Q: The target is a DUF1659 domain-containing protein from Bacillota: MAVVDIKENVRLKLELDGGMDGNRQIIKSKILSKVKPTVENEDLYSVAQSLASLQTLPLFKVKRLEEIELKEE

The starting binder is a nanobody: EVQLVESGGGVVQPGGSLRLSCAASGFTFSSYHMSWVRQAPGKGPEWVSRINAISGYIYYADSVKGRFTISRDNSKNTLYLQMNSLRPEDTALYYCARWDDETNEFRSSSQGTLVTVSS

Modelled complex:
Amino acid sequence: MAVVDIKENVRLKLELDGGMDGNRQIIKSKILSKVKPTVENEDLYSVAQSLASLQTLPLFKVKRLEEIELKEE
Amino acid sequence: EVQLVESGGGVVQPGGSLRLSCAASGFTFSSYHMSWVRQAPGKGPEWVSRINAISGYIYYADSVKGRFTISRDNSKNTLYLQMNSLRPEDTALYYCARWDDETNEFRSSSQGTLVTVSS
């Protein structure tokens, strides 16, 4: 009996720098869904930079969100 | 172990200048947003300035804008705060803080460096 992993679609999460409100850092997020799980991190980061260039808030953080199903064979 | 060590504090006259340094170790300094925070005697912490590690964007509290300059040297793992035109109300314990992804806050475990502005 073996347990295997199944990689589902990746999501790209952009966290954008909304500035400071008093002592609080404001973060605004955008998510790109249904990214192929085989995408390399360098390419995904480049996509994040391109998406950020289409709006005014600077990048604060770029996340690759992965979901993996564990399944018995 | 994450370590932040501040230096450069001291006693100066009103109108004087000081440059604070924060030496960082135990993490990839260039990848983290950094800030300066101060705490005056008997008061709560007050955020002073922040520098974004990705974009380089800088924010200042209104109370210090135009007088203080935050900068970083990633090759030396060091954060700086240049403080000009110092006032008695700038008297405080100054410490640097690192962005913490788990709590979404700037956090520090350091002792800080004391700045006293007094005639």

How does it sit on the target?

A: The complexes are modelled and the binding outcomes predicted from them; neither is measured. Numbering is sequential along each chain, not an antibody scheme.

Binder R50 forms a salt bridge with target D17 and a hydrogen bond to Q25. Binder N52 hydrogen-bonds to D17 and the target's L59 backbone, while binder H33 rests against target F60 and hydrogen-bonds to its backbone.

Around them, binder I54 lies against target L59 and F60, binder S55 and Y57 against P58, binder Y59 against G19 and M20, and binder W99 against Q25, I27 and F60. Binder W47 meets target M20 and N23, and binder D101 pairs with target K61.

Q: Could you check whether H33F, N52Q and T103S give the target a stronger partner than this first incumbent?

A: No, a far weaker one is predicted, with no reliable pose. H33 and N52 both bond to target backbone. Phenylalanine cannot make that bond and glutamine may overreach, while T103 has no stable contact to lose. No single replacement can be blamed.

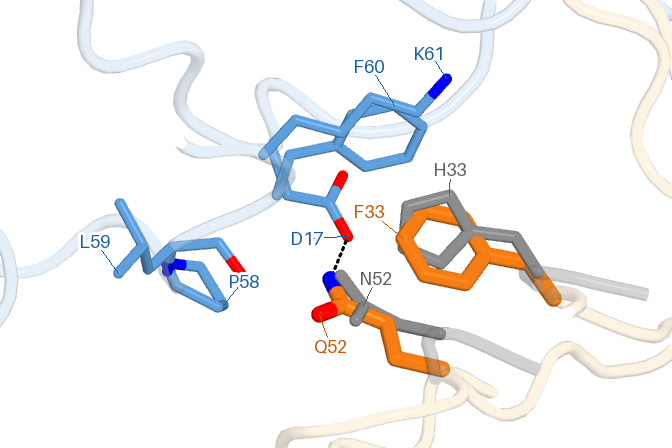
N52Q and H33F near target D17, L59 and F60, with old side chains gray, new ones orange and target residues blue. Each close-up shows one of several predicted models, with close polar atoms joined by dashes; a bond that most other predictions lack is treated as absent in the text.

Q: Is it true that I54W would leave binding unaffected?

A: No, predicted binding drops sharply. Isoleucine fits against target L59 and F60, whereas the tryptophan variant has no dependable placement. The double ring is probably too large for that spot.

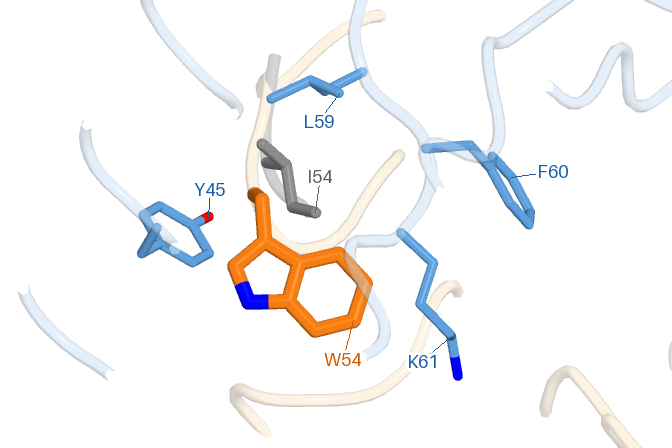
I54W beside target Y45, L59 and F60.

Q: Is binding impaired by I54V?

A: No, it is predicted to be preserved. Valine, one carbon smaller, keeps the contact with target L59 and loses F60, suggesting that a compact branched side chain suffices. With no gain, the incumbent stays.

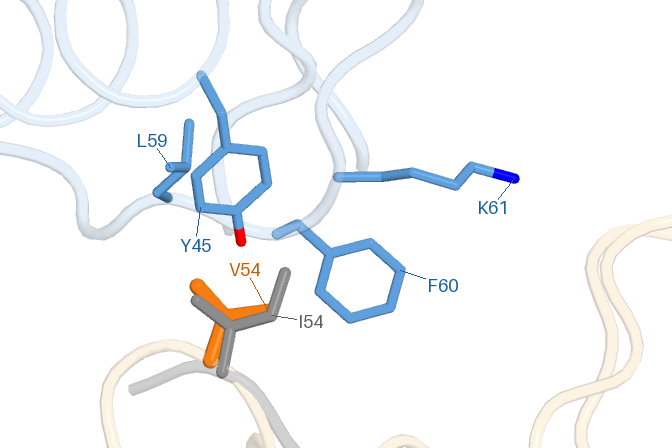
I54V beside target Y45, L59 and F60.

Q: How does S55Y compare with the incumbent?

A: It probably underperforms by a wide margin. Serine sits against target P58, and with tyrosine no convincing complex emerges. There may be no room for a ring.

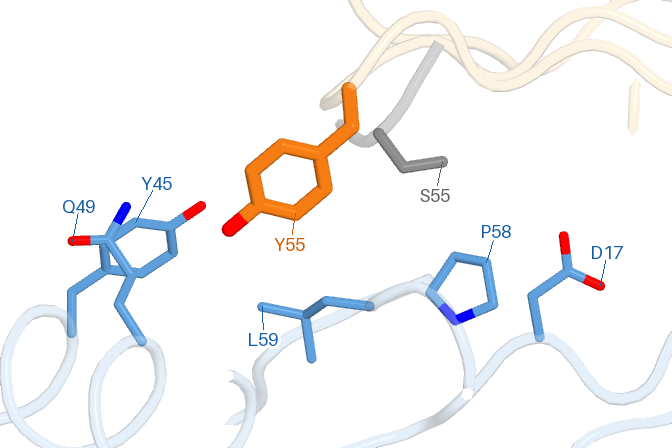
S55Y near target Y45, P58 and L59.

Q: Do R50Q, S55N and D101Y give the target a stronger partner?

A: No, a much weaker one is expected, and its pose is uncertain. The variant removes the charges that pair with target D17 and K61 and enlarges the serine beside P58. Any of these could contribute.

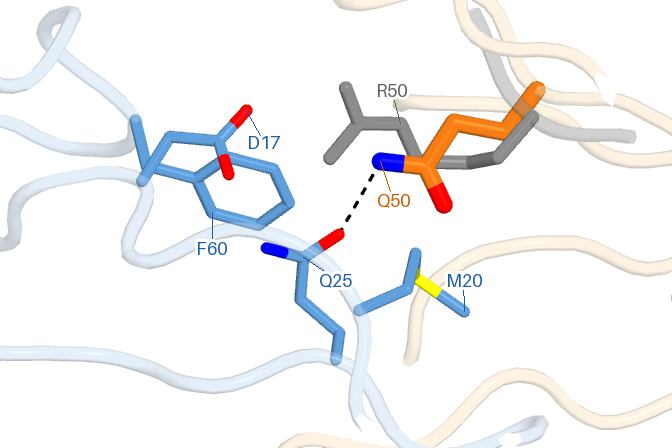
R50Q near target D17, M20 and Q25.

Q: Would Y59H leave binding unaffected?

A: No, modelled binding drops. Tyrosine lies across target G19 and M20, which the smaller, more polar histidine may cover less well. Its own contacts cannot be assigned with confidence.

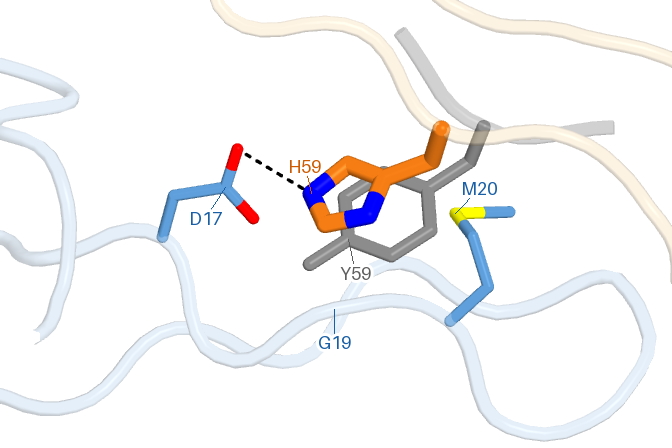
Y59H beside target D17, G19 and M20.

Q: Is binding impaired by R50H?

A: Yes, severely in the prediction, which settles on no clear pose. Histidine is shorter than arginine and mostly uncharged, so it is probably a poor substitute in the salt bridge to target D17.

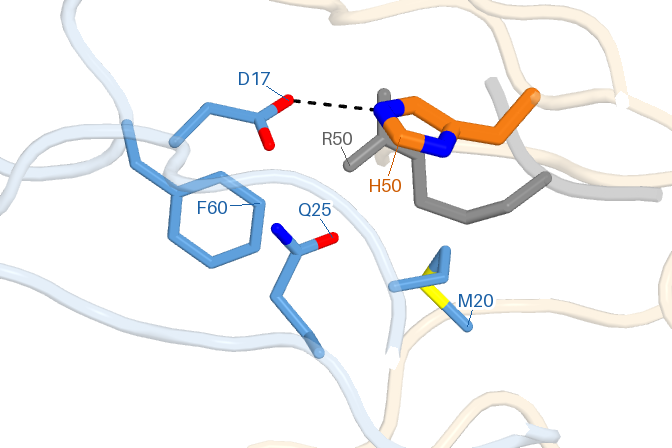
R50H near target D17, M20 and Q25.

Q: Evaluate how R50L affects this binder.

A: It probably falls far below the incumbent, and its placement is unresolved. Leucine offers neither a charge for target D17 nor a side-chain hydrogen bond for Q25.

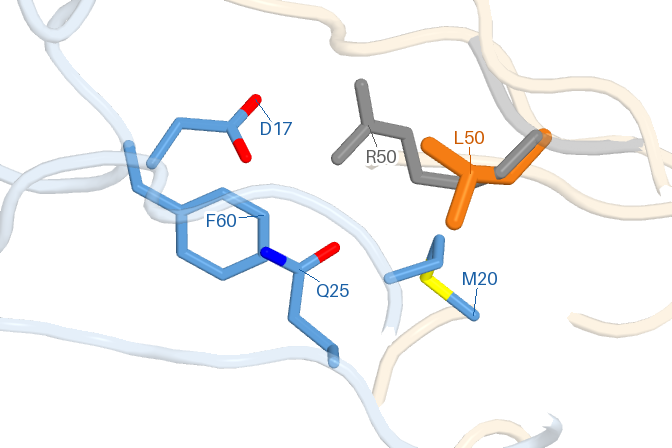
R50L near target D17 and Q25, with the variant laid onto the earlier design's pose.

Q: Could you check whether F106W makes a stronger partner?

A: Yes, it is predicted to be stronger, and it becomes the incumbent. Phenylalanine only grazes target Q25. Tryptophan, with a larger ring and an NH donor, hydrogen-bonds to Q25 and lies against target M20, which binder R50 now touches too. These gains apparently outweigh losing binder W47's backbone bond to N23, N52's bond to D17 and Y59's contact with G19.

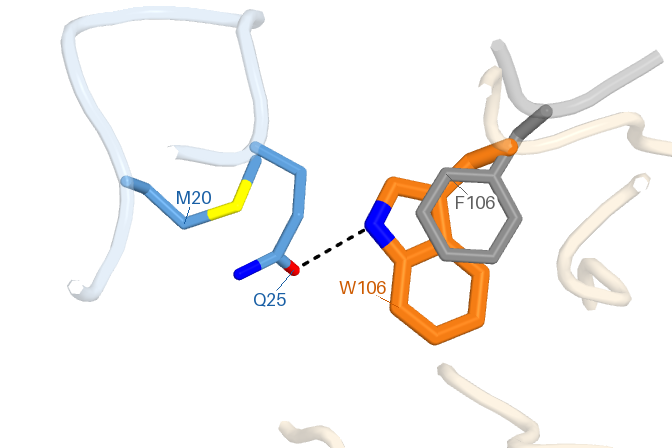
F106W beside target M20 and Q25.

Q: With W106 in place, would R50I leave binding unaffected?

A: No, computed binding falls steeply, leaving no trustworthy pose. Arginine here pairs with target D17 and touches M20. Isoleucine might suit the methionine, but cannot balance the aspartate's charge.

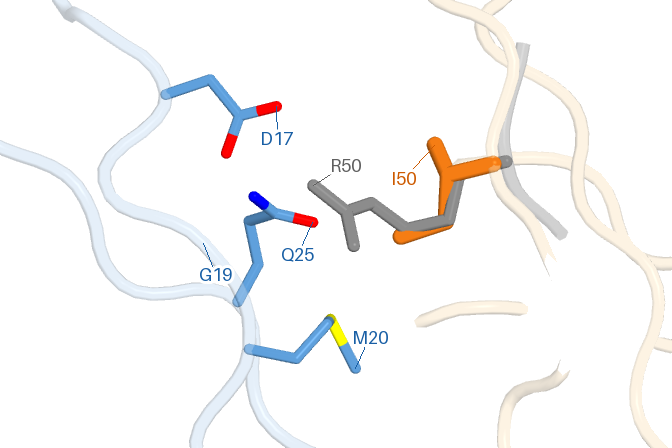
R50I near target D17, M20 and Q25.

Q: Is binding impaired by R50K, Y57D and E102D?

A: Not at all; it is predicted to be enhanced, and all three carry forward. Lysine keeps the D17 salt bridge and M20 contact and hydrogen-bonds to target Q25. Binder D57 only brushes P58, where tyrosine rested, and position 102 has no lasting contact either way.

Elsewhere, binder P45 and W47 gain backbone hydrogen bonds to target N23, and N52 regains its bond to D17. W47 loses its packing against N23, and W106 its bond to Q25. The gain cannot be assigned to one replacement.

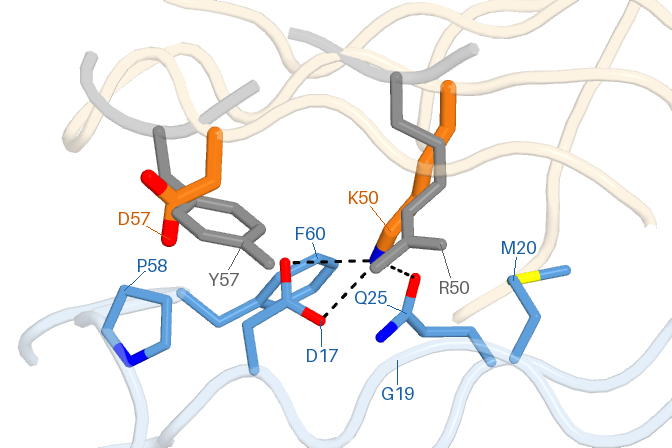
R50K and Y57D near target D17, M20, Q25 and P58.

Q: How do K50H, Y59E and D101G fare against this incumbent?

A: They probably underperform it greatly. Histidine still touches target M20, but trades the D17 salt bridge for a hydrogen bond and loses Q25. Binder Y59 now lies against target D17 and G19, whereas glutamate holds neither, perhaps repelled by the aspartate. Glycine gives up the salt bridge to target K61, and binder N52 loses its bond to D17. These costs cannot be separated.

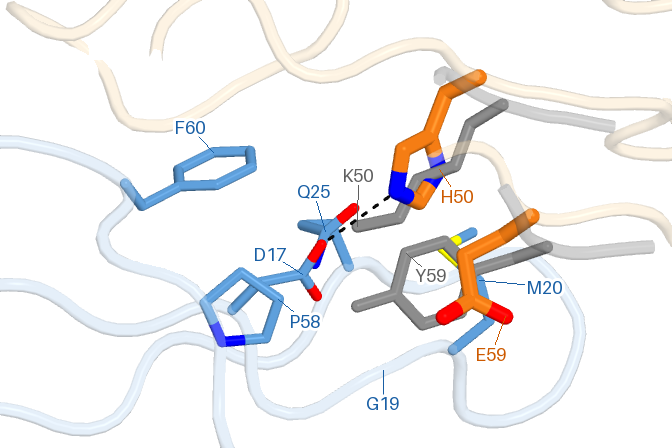
K50H and Y59E near target D17, G19, M20 and Q25.

Q: Does I58K give the target a stronger partner?

A: Yes, a stronger one is predicted, so K58 joins the incumbent. Neither isoleucine nor lysine at this binder position touches the target consistently, so the contacts do not explain the gain.

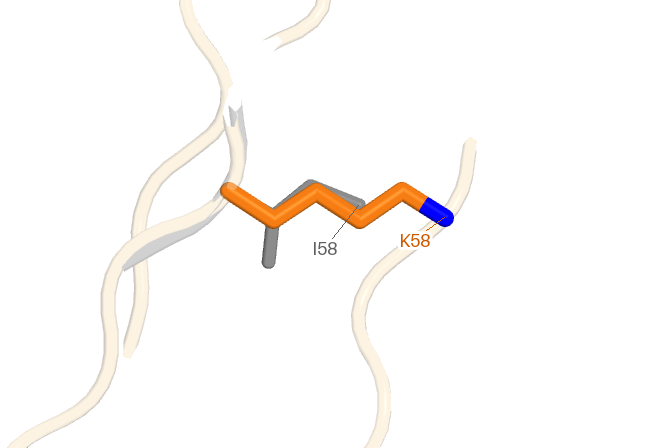
I58K on the binder, with no target residue close enough to be drawn.

Q: Is it true that N52R, I54L and Y59N would leave binding unaffected?

A: No, expected binding drops heavily, and no clear arrangement emerges. Arginine may be too long to reproduce N52's bonds to target D17 and L59, leucine changes the shape facing L59 and F60, and asparagine removes the ring beside D17 and G19. Which matters most is unknown.

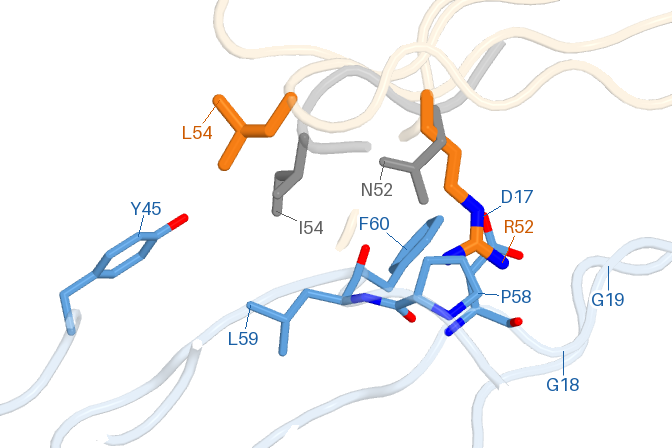
N52R and I54L near target D17, L59 and F60, with the variant laid onto the earlier design's pose.

Q: Is binding impaired by S55M?

A: Yes, it is predicted to be impaired. Methionine touches target P58 as serine does, and binder D57 now settles against that proline too. The contacts leave the loss unexplained, though together with S55Y it suggests a preference for a small residue.

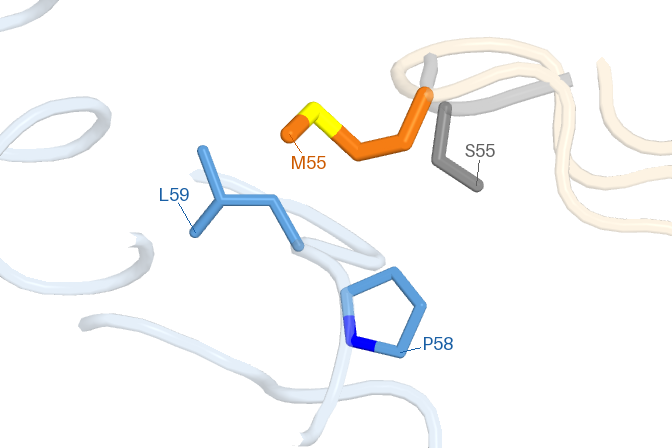
S55M beside target P58 and L59.

Q: Evaluate K50L, I54F and Y59Q against the incumbent.

A: The variant probably does far worse, and it has no credible pose. Leucine removes the charge facing target D17, phenylalanine may crowd L59 and F60, and glutamine lacks tyrosine's flat surface for D17 and G19. All are plausible causes.

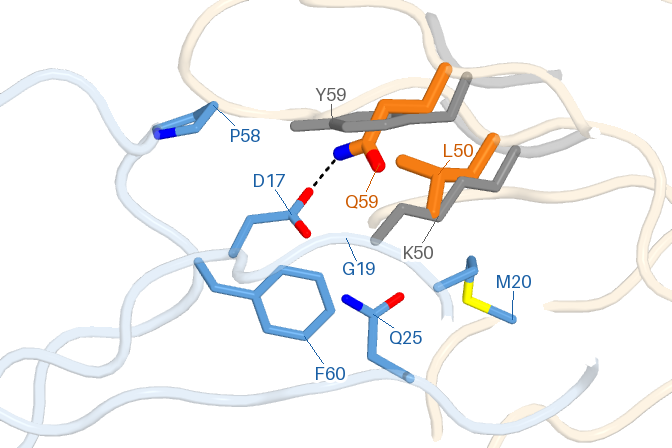
K50L and Y59Q near target D17, G19, M20 and Q25.

Q: Which design is best overall?

A: The one carrying F106W, R50K, Y57D, E102D and I58K. It is predicted to bind far better than the start, with a confidently modelled interface.

Its sequence is: EVQLVESGGGVVQPGGSLRLSCAASGFTFSSYHMSWVRQAPGKGPEWVSKINAISGDKYYADSVKGRFTISRDNSKNTLYLQMNSLRPEDTALYYCARWDDDTNEWRSSSQGTLVTVSS

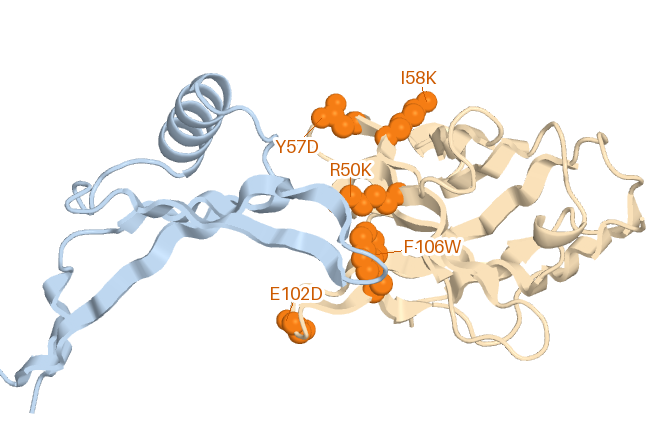
The final complex, with the target pale blue, the binder pale orange and side chains that differ from the start as orange spheres.

Q: What does this target want from a binder?

A: The predictions favor a long, positive side chain at binder position 50, lysine or arginine, facing target D17. They also favor tryptophan at 106 against target M20 and Q25, tyrosine at 59 beside D17 and G19, isoleucine or valine at 54 against L59, and a small serine at 55 beside P58. Lysine at binder 58 helps for no visible reason.

The best model also keeps binder H33 and N52 bonded to target backbone and D101 paired with K61, though these are only replaced alongside other residues. Binder W47 and W99 supply broad aromatic contacts and are never varied.

The predictions argue against uncharged residues at binder position 50, aromatic bulk at 54, larger side chains at 55 and smaller polar substitutes for the tyrosine at 59.